Scientist: The target is the divalent-cation tolerance protein CutA from Tsuneonella, and the binder is a nanobody, numbered sequentially along its chain.

Target sequence: MSLGAPALIWTPVDTAENARNLAISIVGSGLAACANVIGPIESHFVWKGAMQRSEEYGVLIKLDARTLDAAVAMVEELHVYDVPVVIGWRADSAPPATLAFLAYGLD

Starting nanobody: QVQLVESGGGLVQAGGSLRLSCAASGYTSSIKLVGWFRQAPGKEREGVAAMFSRRGTTLYADSVKGRFTISRDKGKNTVYLQMDSLKPEDTATYYCAAQDYNSIGGEFEHWGQGTQVTVSS

Predicted complex (target, then binder):
């Protein structure tokens, strides 16, 4: 009864179009309630010993924690990168209306 | 199109093991996910295990974690379900199913005919 837990997934991707397609696909799968496309973002990372900078687009996915592991696996499968960064986490708090929204269709 | 054929079902005593096979034929490159489902009489069909095609990532129902293992052959046209430490409650018809990359709504488009697994006490 009181155990609905919200969850989030973050993954960057190379273009707005690929971000949009991923967002549509993960929501269409029924594993996530919604997804935001955020960008452009500036990415900084080290690759083969050198500092890199690139422009990417983030996908922020909001879902019920019950489907988190399956959704992370699905995002990785659908991702255009060969080795994407896909990070999911359980959140500690959300109001009841948000929890109901995230759980819609799971029962 | 895609055809799925299960095999390996049978009667086994509790605590025993059984290995199911799902042979896929036809256009298998469209498949993003192969899963095992089961249905006992009078119950709803439930997911048991799944494997993603591209990366081989596996998912399991809580009720079978640590007892069942999904795997595939090198050609990736046969998916297996190794079932160990079987219990009477694992008795069901087991179905292999596959989901296309283009599917929407989380539906599995391709289903095998099912194979019976019976676990006696």
């Amino acid at each position: 009864m009181s155990l609905g837990a919200p969850a989030l997934i973050w993954t960057p991707v190379d273009t707005a179009e690929n971000a949009r397609n991923l967002a549509i696909s993960i929501v269409g799968s029924g594993l996530a309630a919604c997804a935001n496309v955020i960008g452009p973002i500036e990415s900084h990372f080290v690759w083969k010993g050198a500092m890199q900078r690139s422009e990417e687009y983030g996908v922020l996915i909001k879902l019920d924690a019950r489907t988190l592991d399956a959704a992370v696996a699905m995002v990785e499968e659908l991702h255009v990168y060969d080795v994407p960064v896909v990070i999911g986490w359980r959140a500690d708090s959300a109001p009841p209306a948000t929890l109901a929204f995230l759980a819609y269709g799971l029962d | 199109q895609v055809q799925l054929v299960e095999s390996g079902g049978g009667l086994v005593q509790a605590g025993g093991s059984l290995r199911l096979s799902c042979a896929a034929s036809g256009y298998t490159s469209s498949i993003k996910l192969v899963g095992w489902f089961r249905q006992a009489p009078g119950k709803e069909r439930e997911g048991v295990a799944a494997m993603f095609s591209r990366r081989g990532t596996t998912l399991y129902a809580d009720s079978v974690k640590g007892r069942f293992t999904i795997s595939r052959d090198k050609g990736k046209n046969t998916v297996y379900l190794q079932m160990d430490s079987l219990k009477p409650e694992d008795t069901a018809t087991y179905y292999c199913a596959a989901q296309d990359y283009n599917s929407i709504g989380g539906e599995f488009e391709h289903w095998g005919q099912g194979t019976q697994v019976t676990v006696s006490s």

How does this design sit?

Colleague: Every structure and binding effect here is computed, not measured. The binder's Lys32 in CDR1, with Phe52 and Leu59 in CDR2, lies against the target helix carrying Ala70, Ala73, Met74 and Glu77. CDR2's Arg54 and Arg55 hydrogen-bond to the target backbone where that helix ends, and Arg54 forms a salt bridge with target Asp82. In CDR3, Tyr101 hydrogen-bonds to target Glu77, and Gly105 to target Gly28.

Scientist: Take the nanobody substitution K32M. The lysine rests on target Met74. What happens?

Colleague: It is predicted to stabilize the complex greatly, and this candidate becomes the current lead. Met32 reaches target Glu77 and Leu78 as well as Met74, and binder Arg55 adds hydrogen bonds. Methionine probably suits this greasy patch because it offers a flexible chain with no charge to bury.

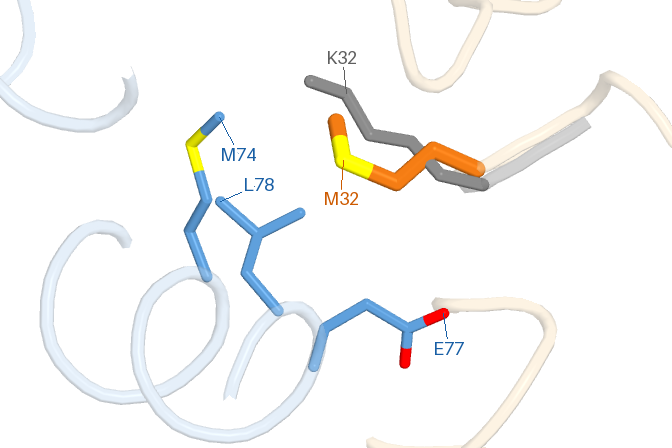
K32M beside target Met74, Glu77 and Leu78, with the old side chain gray, the new one orange and target residues blue. Each close-up shows one of several predicted models, with close polar atoms joined by dashes; the discussion ignores those that don't recur across predictions.

Scientist: What about R55V with L59F? Arg55 bonds to the target backbone at Glu76, His79, Tyr81 and Asp82, while Leu59 touches target Asp69, Ala70 and Ala73.

Colleague: The pair is predicted to destabilize the complex severely, and no reliable binding arrangement emerges. Valine cannot supply arginine's side-chain hydrogen bonds, and phenylalanine may crowd the helix, but their effects cannot be separated.

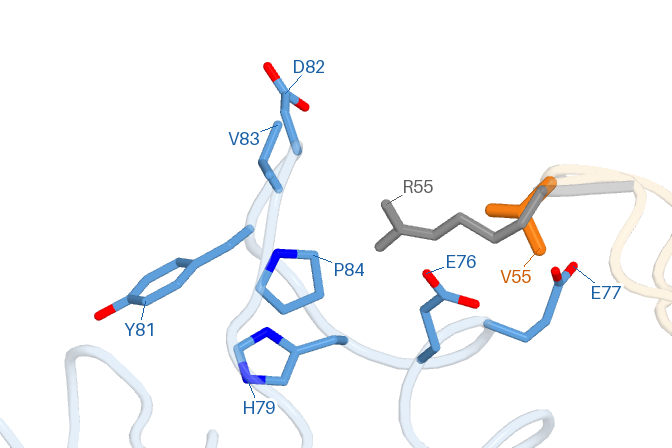
R55V laid onto the earlier design's pose, near target Glu76, Glu77, His79, Tyr81 and Asp82.

Scientist: And F52W with L59M? Phe52 covers target Ala73, Met74 and Glu77, next to Leu59's patch.

Colleague: Expect a large destabilization. Trp52 keeps the same partners, but Met59 loses Ala73. Binder Thr57 also leaves Ala73 and Met32 leaves Glu77, though new contacts appear elsewhere. The larger ring or the reshaped neighbor may disturb a close fit.

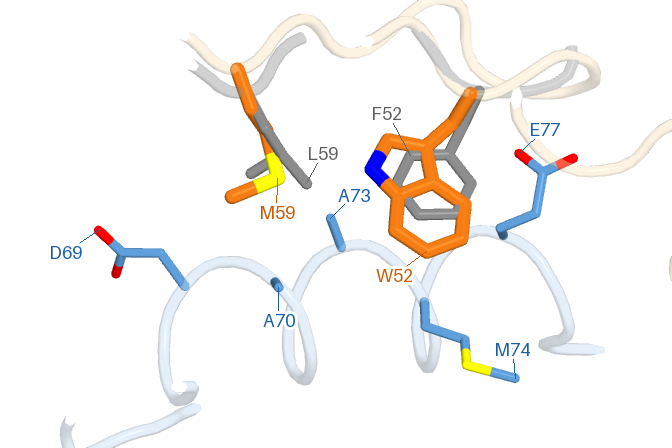
F52W and L59M beside target Asp69, Ala70, Ala73, Met74 and Glu77.

Scientist: How does R54Y fare? In the current lead, Arg54 hydrogen-bonds to the backbone of target Glu77 and His79.

Colleague: Tyrosine is predicted to destabilize the complex sharply, leaving its placement uncertain. A helix end exposes carbonyl oxygens, and a stiff ring with a hydroxyl probably cannot serve them as arginine's flexible, positive side chain does.

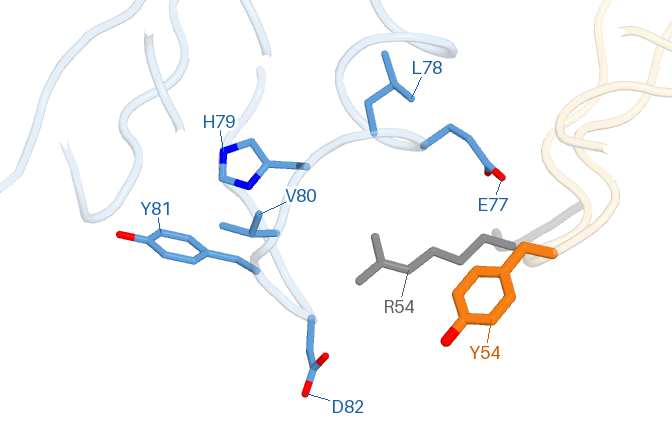
R54Y laid onto the earlier design's pose, near target Glu77, Leu78, His79 and Asp82.

Scientist: Consider D100P with G106P in CDR3. Asp100 has no lasting target contact, and Gly106 only grazes target Gly28 and Ser29.

Colleague: Together they are predicted to stabilize the complex, so both enter the current lead. Pro100 stays clear of the target, Pro106 just brushes Ser29, and binder Met32 and Tyr101 actually lose some packing. The contacts don't explain the gain. Proline restricts the backbone, so one or both may hold the loop in a useful shape.

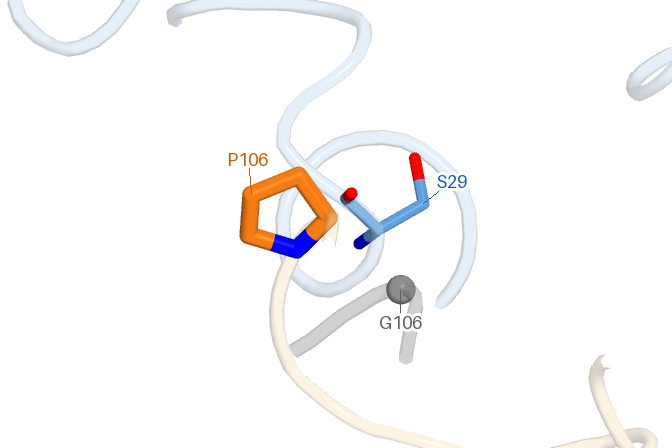
G106P beside target Ser29.

Scientist: What does G105R do? Gly105 shares a backbone-to-backbone hydrogen bond with target Gly28.

Colleague: On this background it is predicted to destabilize the complex. Arg105 only skims Gly28 and Ser29, and the hydrogen bond is gone. Adding a side chain may shift the loop as it is presently supported.

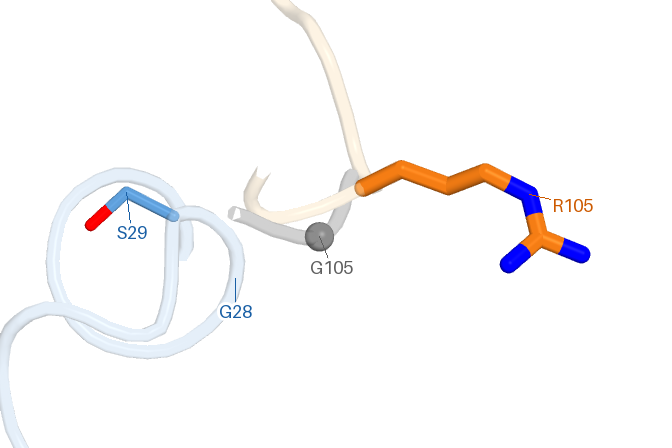
G105R beside target Gly28 and Ser29.

Scientist: And L59Q, where the leucine lies on target Asp69, Ala70 and Ala73?

Colleague: A large loss of stability is predicted, with no dependable docking. The alanines offer a small nonpolar surface, which probably favors leucine's branched hydrocarbon over a polar amide.

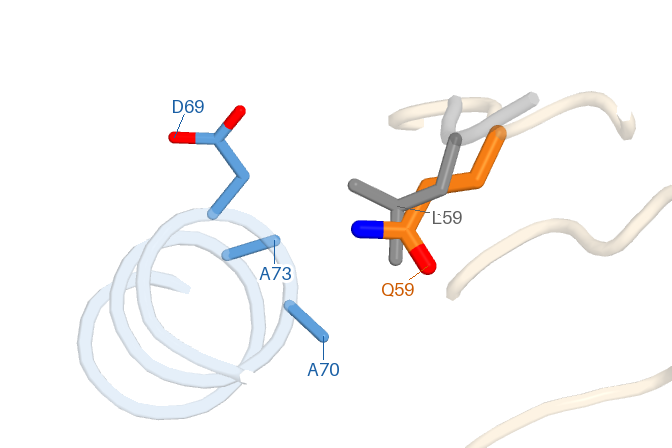
L59Q beside target Asp69, Ala70 and Ala73.

Scientist: Y101H swaps one ring for another. Tyr101 hydrogen-bonds to target Glu77 and leans on target Leu78.

Colleague: Histidine is predicted to destabilize the complex markedly. It holds no steady contact with the target, and binder Arg55 stops packing against Glu77. The shorter side chain probably cannot span the distance that tyrosine's hydroxyl does.

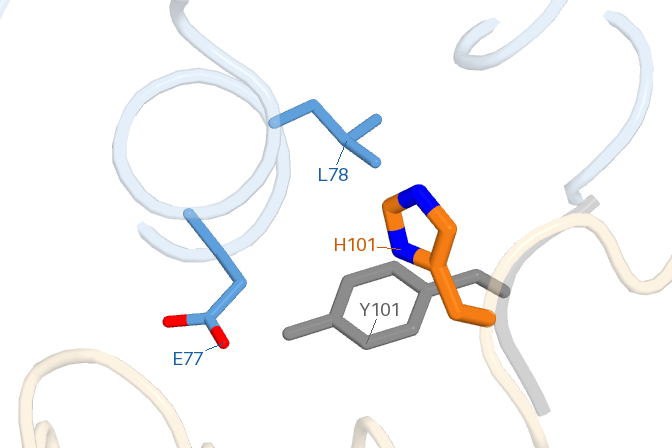
Y101H beside target Glu77 and Leu78.

Scientist: What about R55H? Besides its bonds to the target backbone, Arg55 lies against target Glu76, Glu77 and Pro84.

Colleague: The complex is predicted to be far less stable, and the nanobody finds no convincing position. Histidine can donate a hydrogen bond, but like valine it lacks arginine's reach and dependable charge, which this site seems to need.

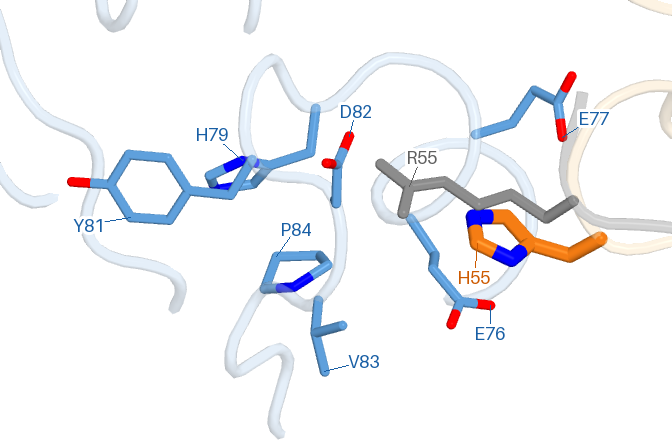
R55H beside target Glu76, Glu77, His79, Tyr81, Asp82 and Pro84.

Scientist: Take F52Y with R54H. Phe52 sits over target Ala73, Met74 and Glu77, and Arg54 holds the backbone at Glu77 and His79.

Colleague: This candidate is predicted to destabilize the complex heavily, and its orientation is unresolved. Tyrosine may push a hydroxyl into close packing, while histidine may fall short of the backbone. Either could be responsible.

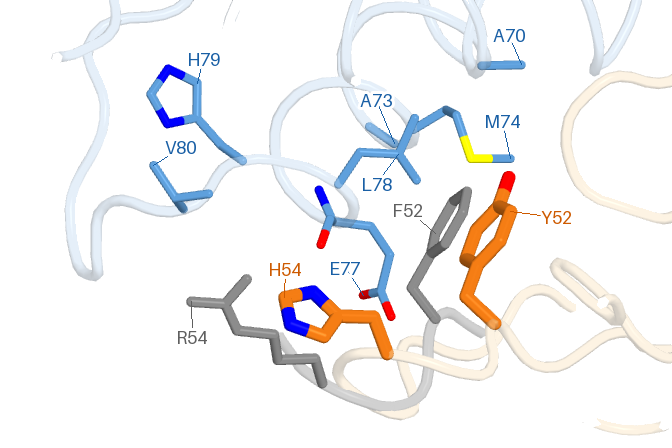
F52Y and R54H near target Ala73, Met74, Glu77 and His79.

Scientist: And S103G? Ser103 makes only glancing contact with target Gly28.

Colleague: Predicted stability is essentially unchanged, so the current lead keeps serine. Gly103 brushes the same residue, suggesting the side chain contributes little.

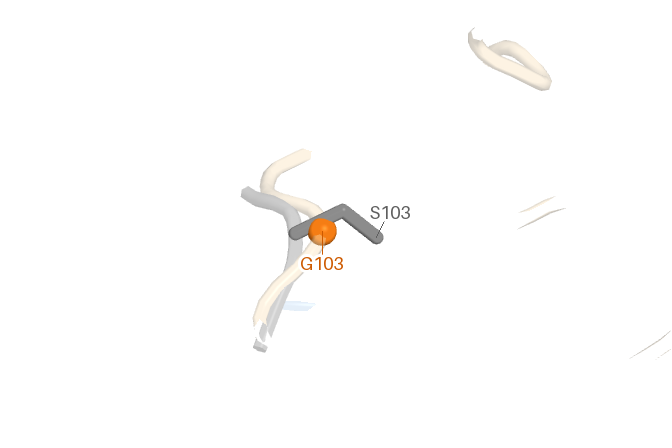
S103G, with no target residue close enough to be drawn.

Scientist: What comes of S53I with G105L? Ser53 hardly touches target Glu77, and Gly105 has its backbone bond to target Gly28.

Colleague: They are predicted to destabilize the complex substantially. Ile53 still only grazes Glu77, and Leu105 loses the bond to Gly28. Binder Met32 gains packing on Leu78, and Pro106 on Ser29, but that apparently cannot compensate. The lost bond echoes G105R, though isoleucine may also do harm.

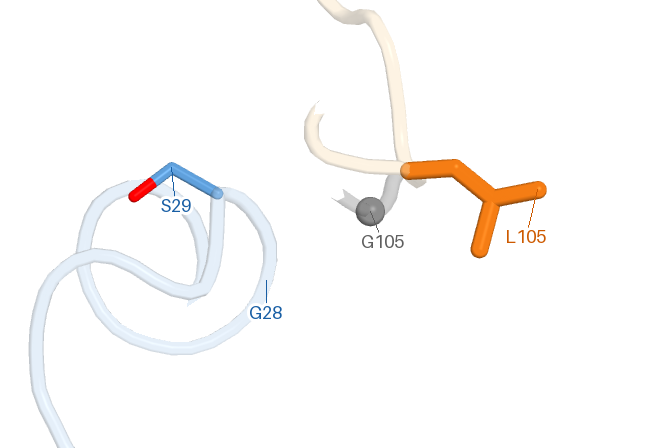
G105L beside target Gly28 and Ser29.

Scientist: How about M32L with P106G? Met32 currently rests on target Met74, and Pro106 brushes target Ser29.

Colleague: The prediction is that they destabilize the complex. Leu32 touches both Met74 and Glu77, and Gly106 skims Gly28 and Ser29, but binder Tyr101 loses its hydrogen bond to Glu77. A looser CDR3 or leucine's branched shape could explain that.

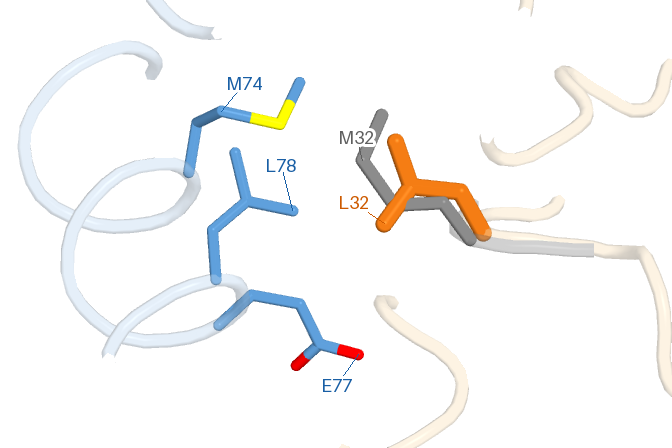
M32L beside target Met74, Glu77 and Leu78.

Scientist: Suppose F52H comes alone, replacing the ring on target Ala73, Met74 and Glu77.

Colleague: It is predicted to destabilize the complex greatly, with no trustworthy bound arrangement. Histidine is smaller and more polar. Along with the tryptophan and tyrosine candidates, this suggests a preference for a nonpolar ring of phenylalanine's size.

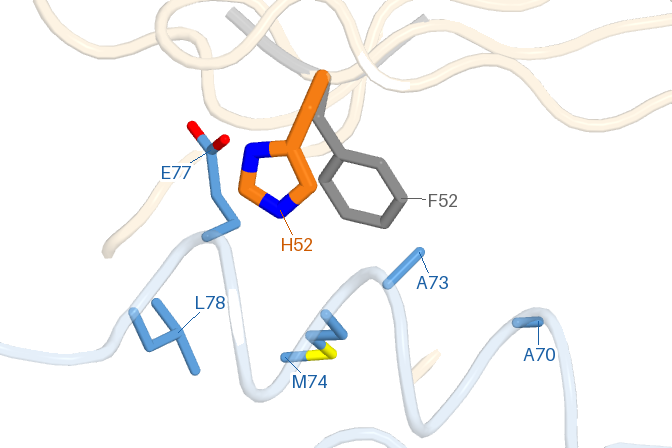
F52H laid onto the earlier design's pose, near target Ala73, Met74 and Glu77.

Scientist: Now Q99Y with G105R. Gln99 has no persistent target contact, and Gly105 bonds to the backbone of target Gly28.

Colleague: This combination is predicted to stabilize the complex and becomes the current lead. Tyr99 settles against target Ser29, and Arg105 keeps the Gly28 bond. Binder Met32 regains Glu77 and Leu78, and Arg54 bonds to Tyr81's backbone, while Arg55, Thr57 and Leu59 each give up some contact. G105R alone is unfavorable on the same background, so Tyr99 makes the difference, perhaps by bracing the loop. Whether arginine adds anything beside it is unknown.

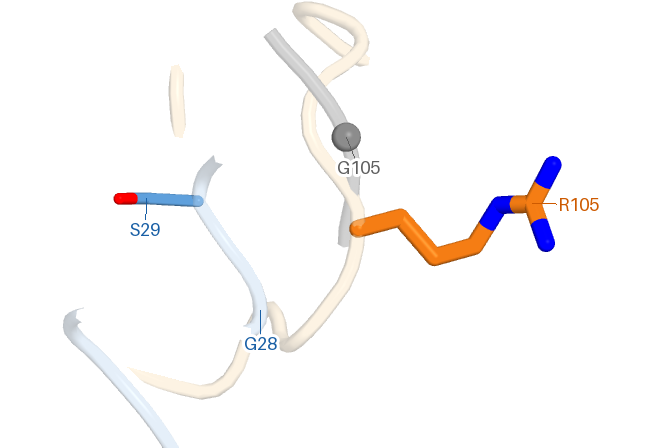
G105R beside target Gly28 and Ser29.

Scientist: What about F52V with R54L? Phe52 still covers target Ala73, Met74 and Glu77, and Arg54 now bonds to the backbone of Glu77, His79 and Tyr81.

Colleague: A steep drop in stability is predicted, and the binder has no well-defined placement. Valine probably leaves a gap over the helix, and leucine's side chain cannot donate hydrogen bonds. Their shares of the loss are unclear.

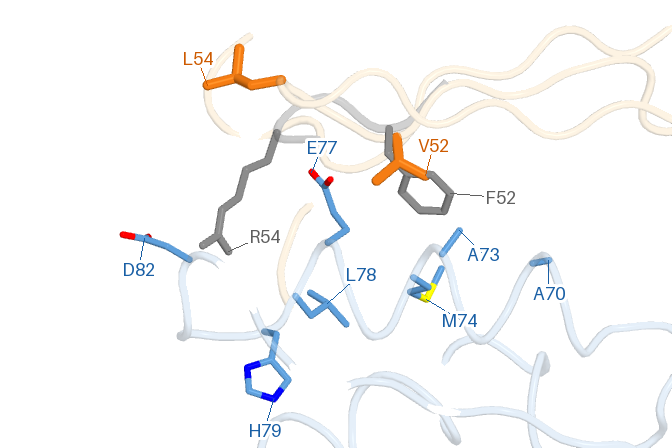
R54L and F52V laid onto the earlier design's pose, near target Ala73, Met74, Glu77 and His79.

Scientist: And M32K with Y99S? Met32 touches target Met74, Glu77 and Leu78, and Tyr99 lies on target Ser29.

Colleague: These are predicted to destabilize the complex strongly, leaving the binding mode in doubt. Lysine returns a charge to the greasy patch, and serine removes the ring that seems to support CDR3. Both plausibly contribute.

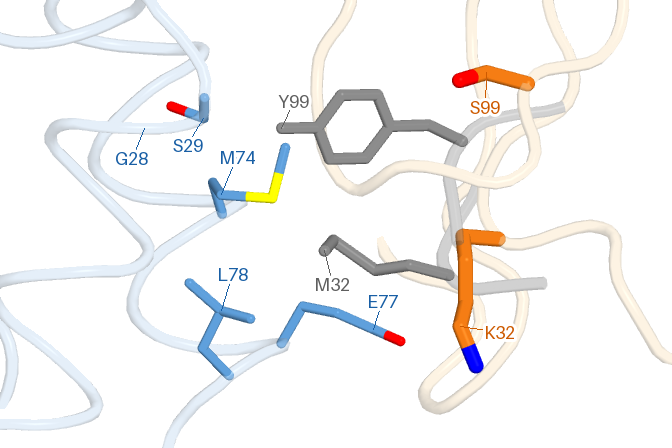
M32K and Y99S near target Gly28, Ser29, Met74, Glu77 and Leu78.

Scientist: Consider L59Q with I104S. Leu59 now touches only target Ala70, and Ile104 rests on target Ile24.

Colleague: The pair is predicted to destabilize the complex by a wide margin. Gln59 stays against Ala70 and hydrogen-bonds to its backbone, and binder Arg55 regains Pro84. Ser104, however, leaves Ile24 and only grazes Gly28 and Ser29. A new hydrogen bond apparently does not repay the lost hydrophobic character, although neither substitution is isolated here.

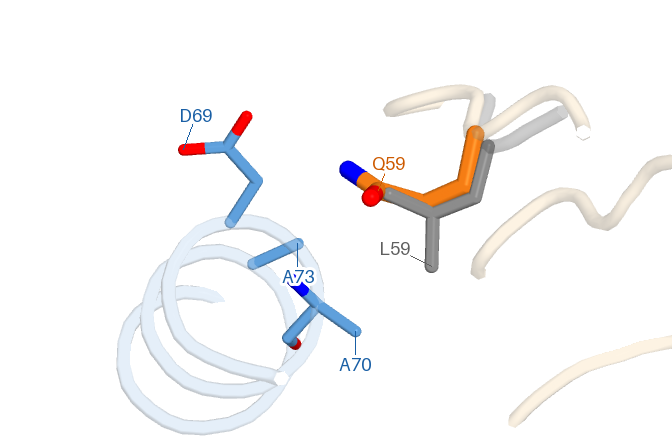
L59Q beside target Asp69, Ala70 and Ala73.

Scientist: Which design comes out best overall?

Colleague: The one carrying K32M, Q99Y, D100P, G105R and G106P. It is predicted to form a far more stable complex than the start, with a confidently modeled interface.

Final nanobody: QVQLVESGGGLVQAGGSLRLSCAASGYTSSIMLVGWFRQAPGKEREGVAAMFSRRGTTLYADSVKGRFTISRDKGKNTVYLQMDSLKPEDTATYYCAAYPYNSIRPEFEHWGQGTQVTVSS

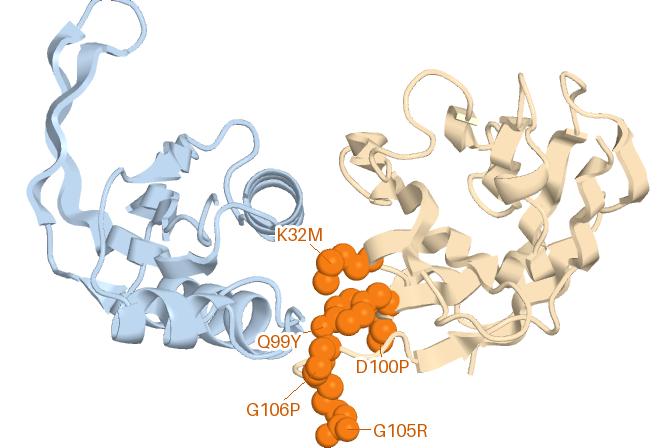
The whole final complex, with the target pale blue, the binder pale orange and side chains that differ from the start as orange spheres.

Scientist: So what does this target want from a binder?

Colleague: The predictions favor well-fitted nonpolar side chains along the target helix from Ala70 to Leu78: methionine at binder position 32, phenylalanine at 52 and leucine at 59. Where the helix ends, they favor arginines at binder positions 54 and 55 to bond with the exposed backbone, and tyrosine at 101 to reach target Glu77.

In CDR3, they favor the prolines at 100 and 106 taken together, Tyr99 against target Ser29, and probably Ile104 against target Ile24. Binder position 105 should keep its backbone bond to target Gly28, which arginine manages here only alongside Tyr99.

They argue against putting charged or polar groups on the nonpolar helix face, resizing Phe52, replacing either CDR2 arginine or shortening Tyr101.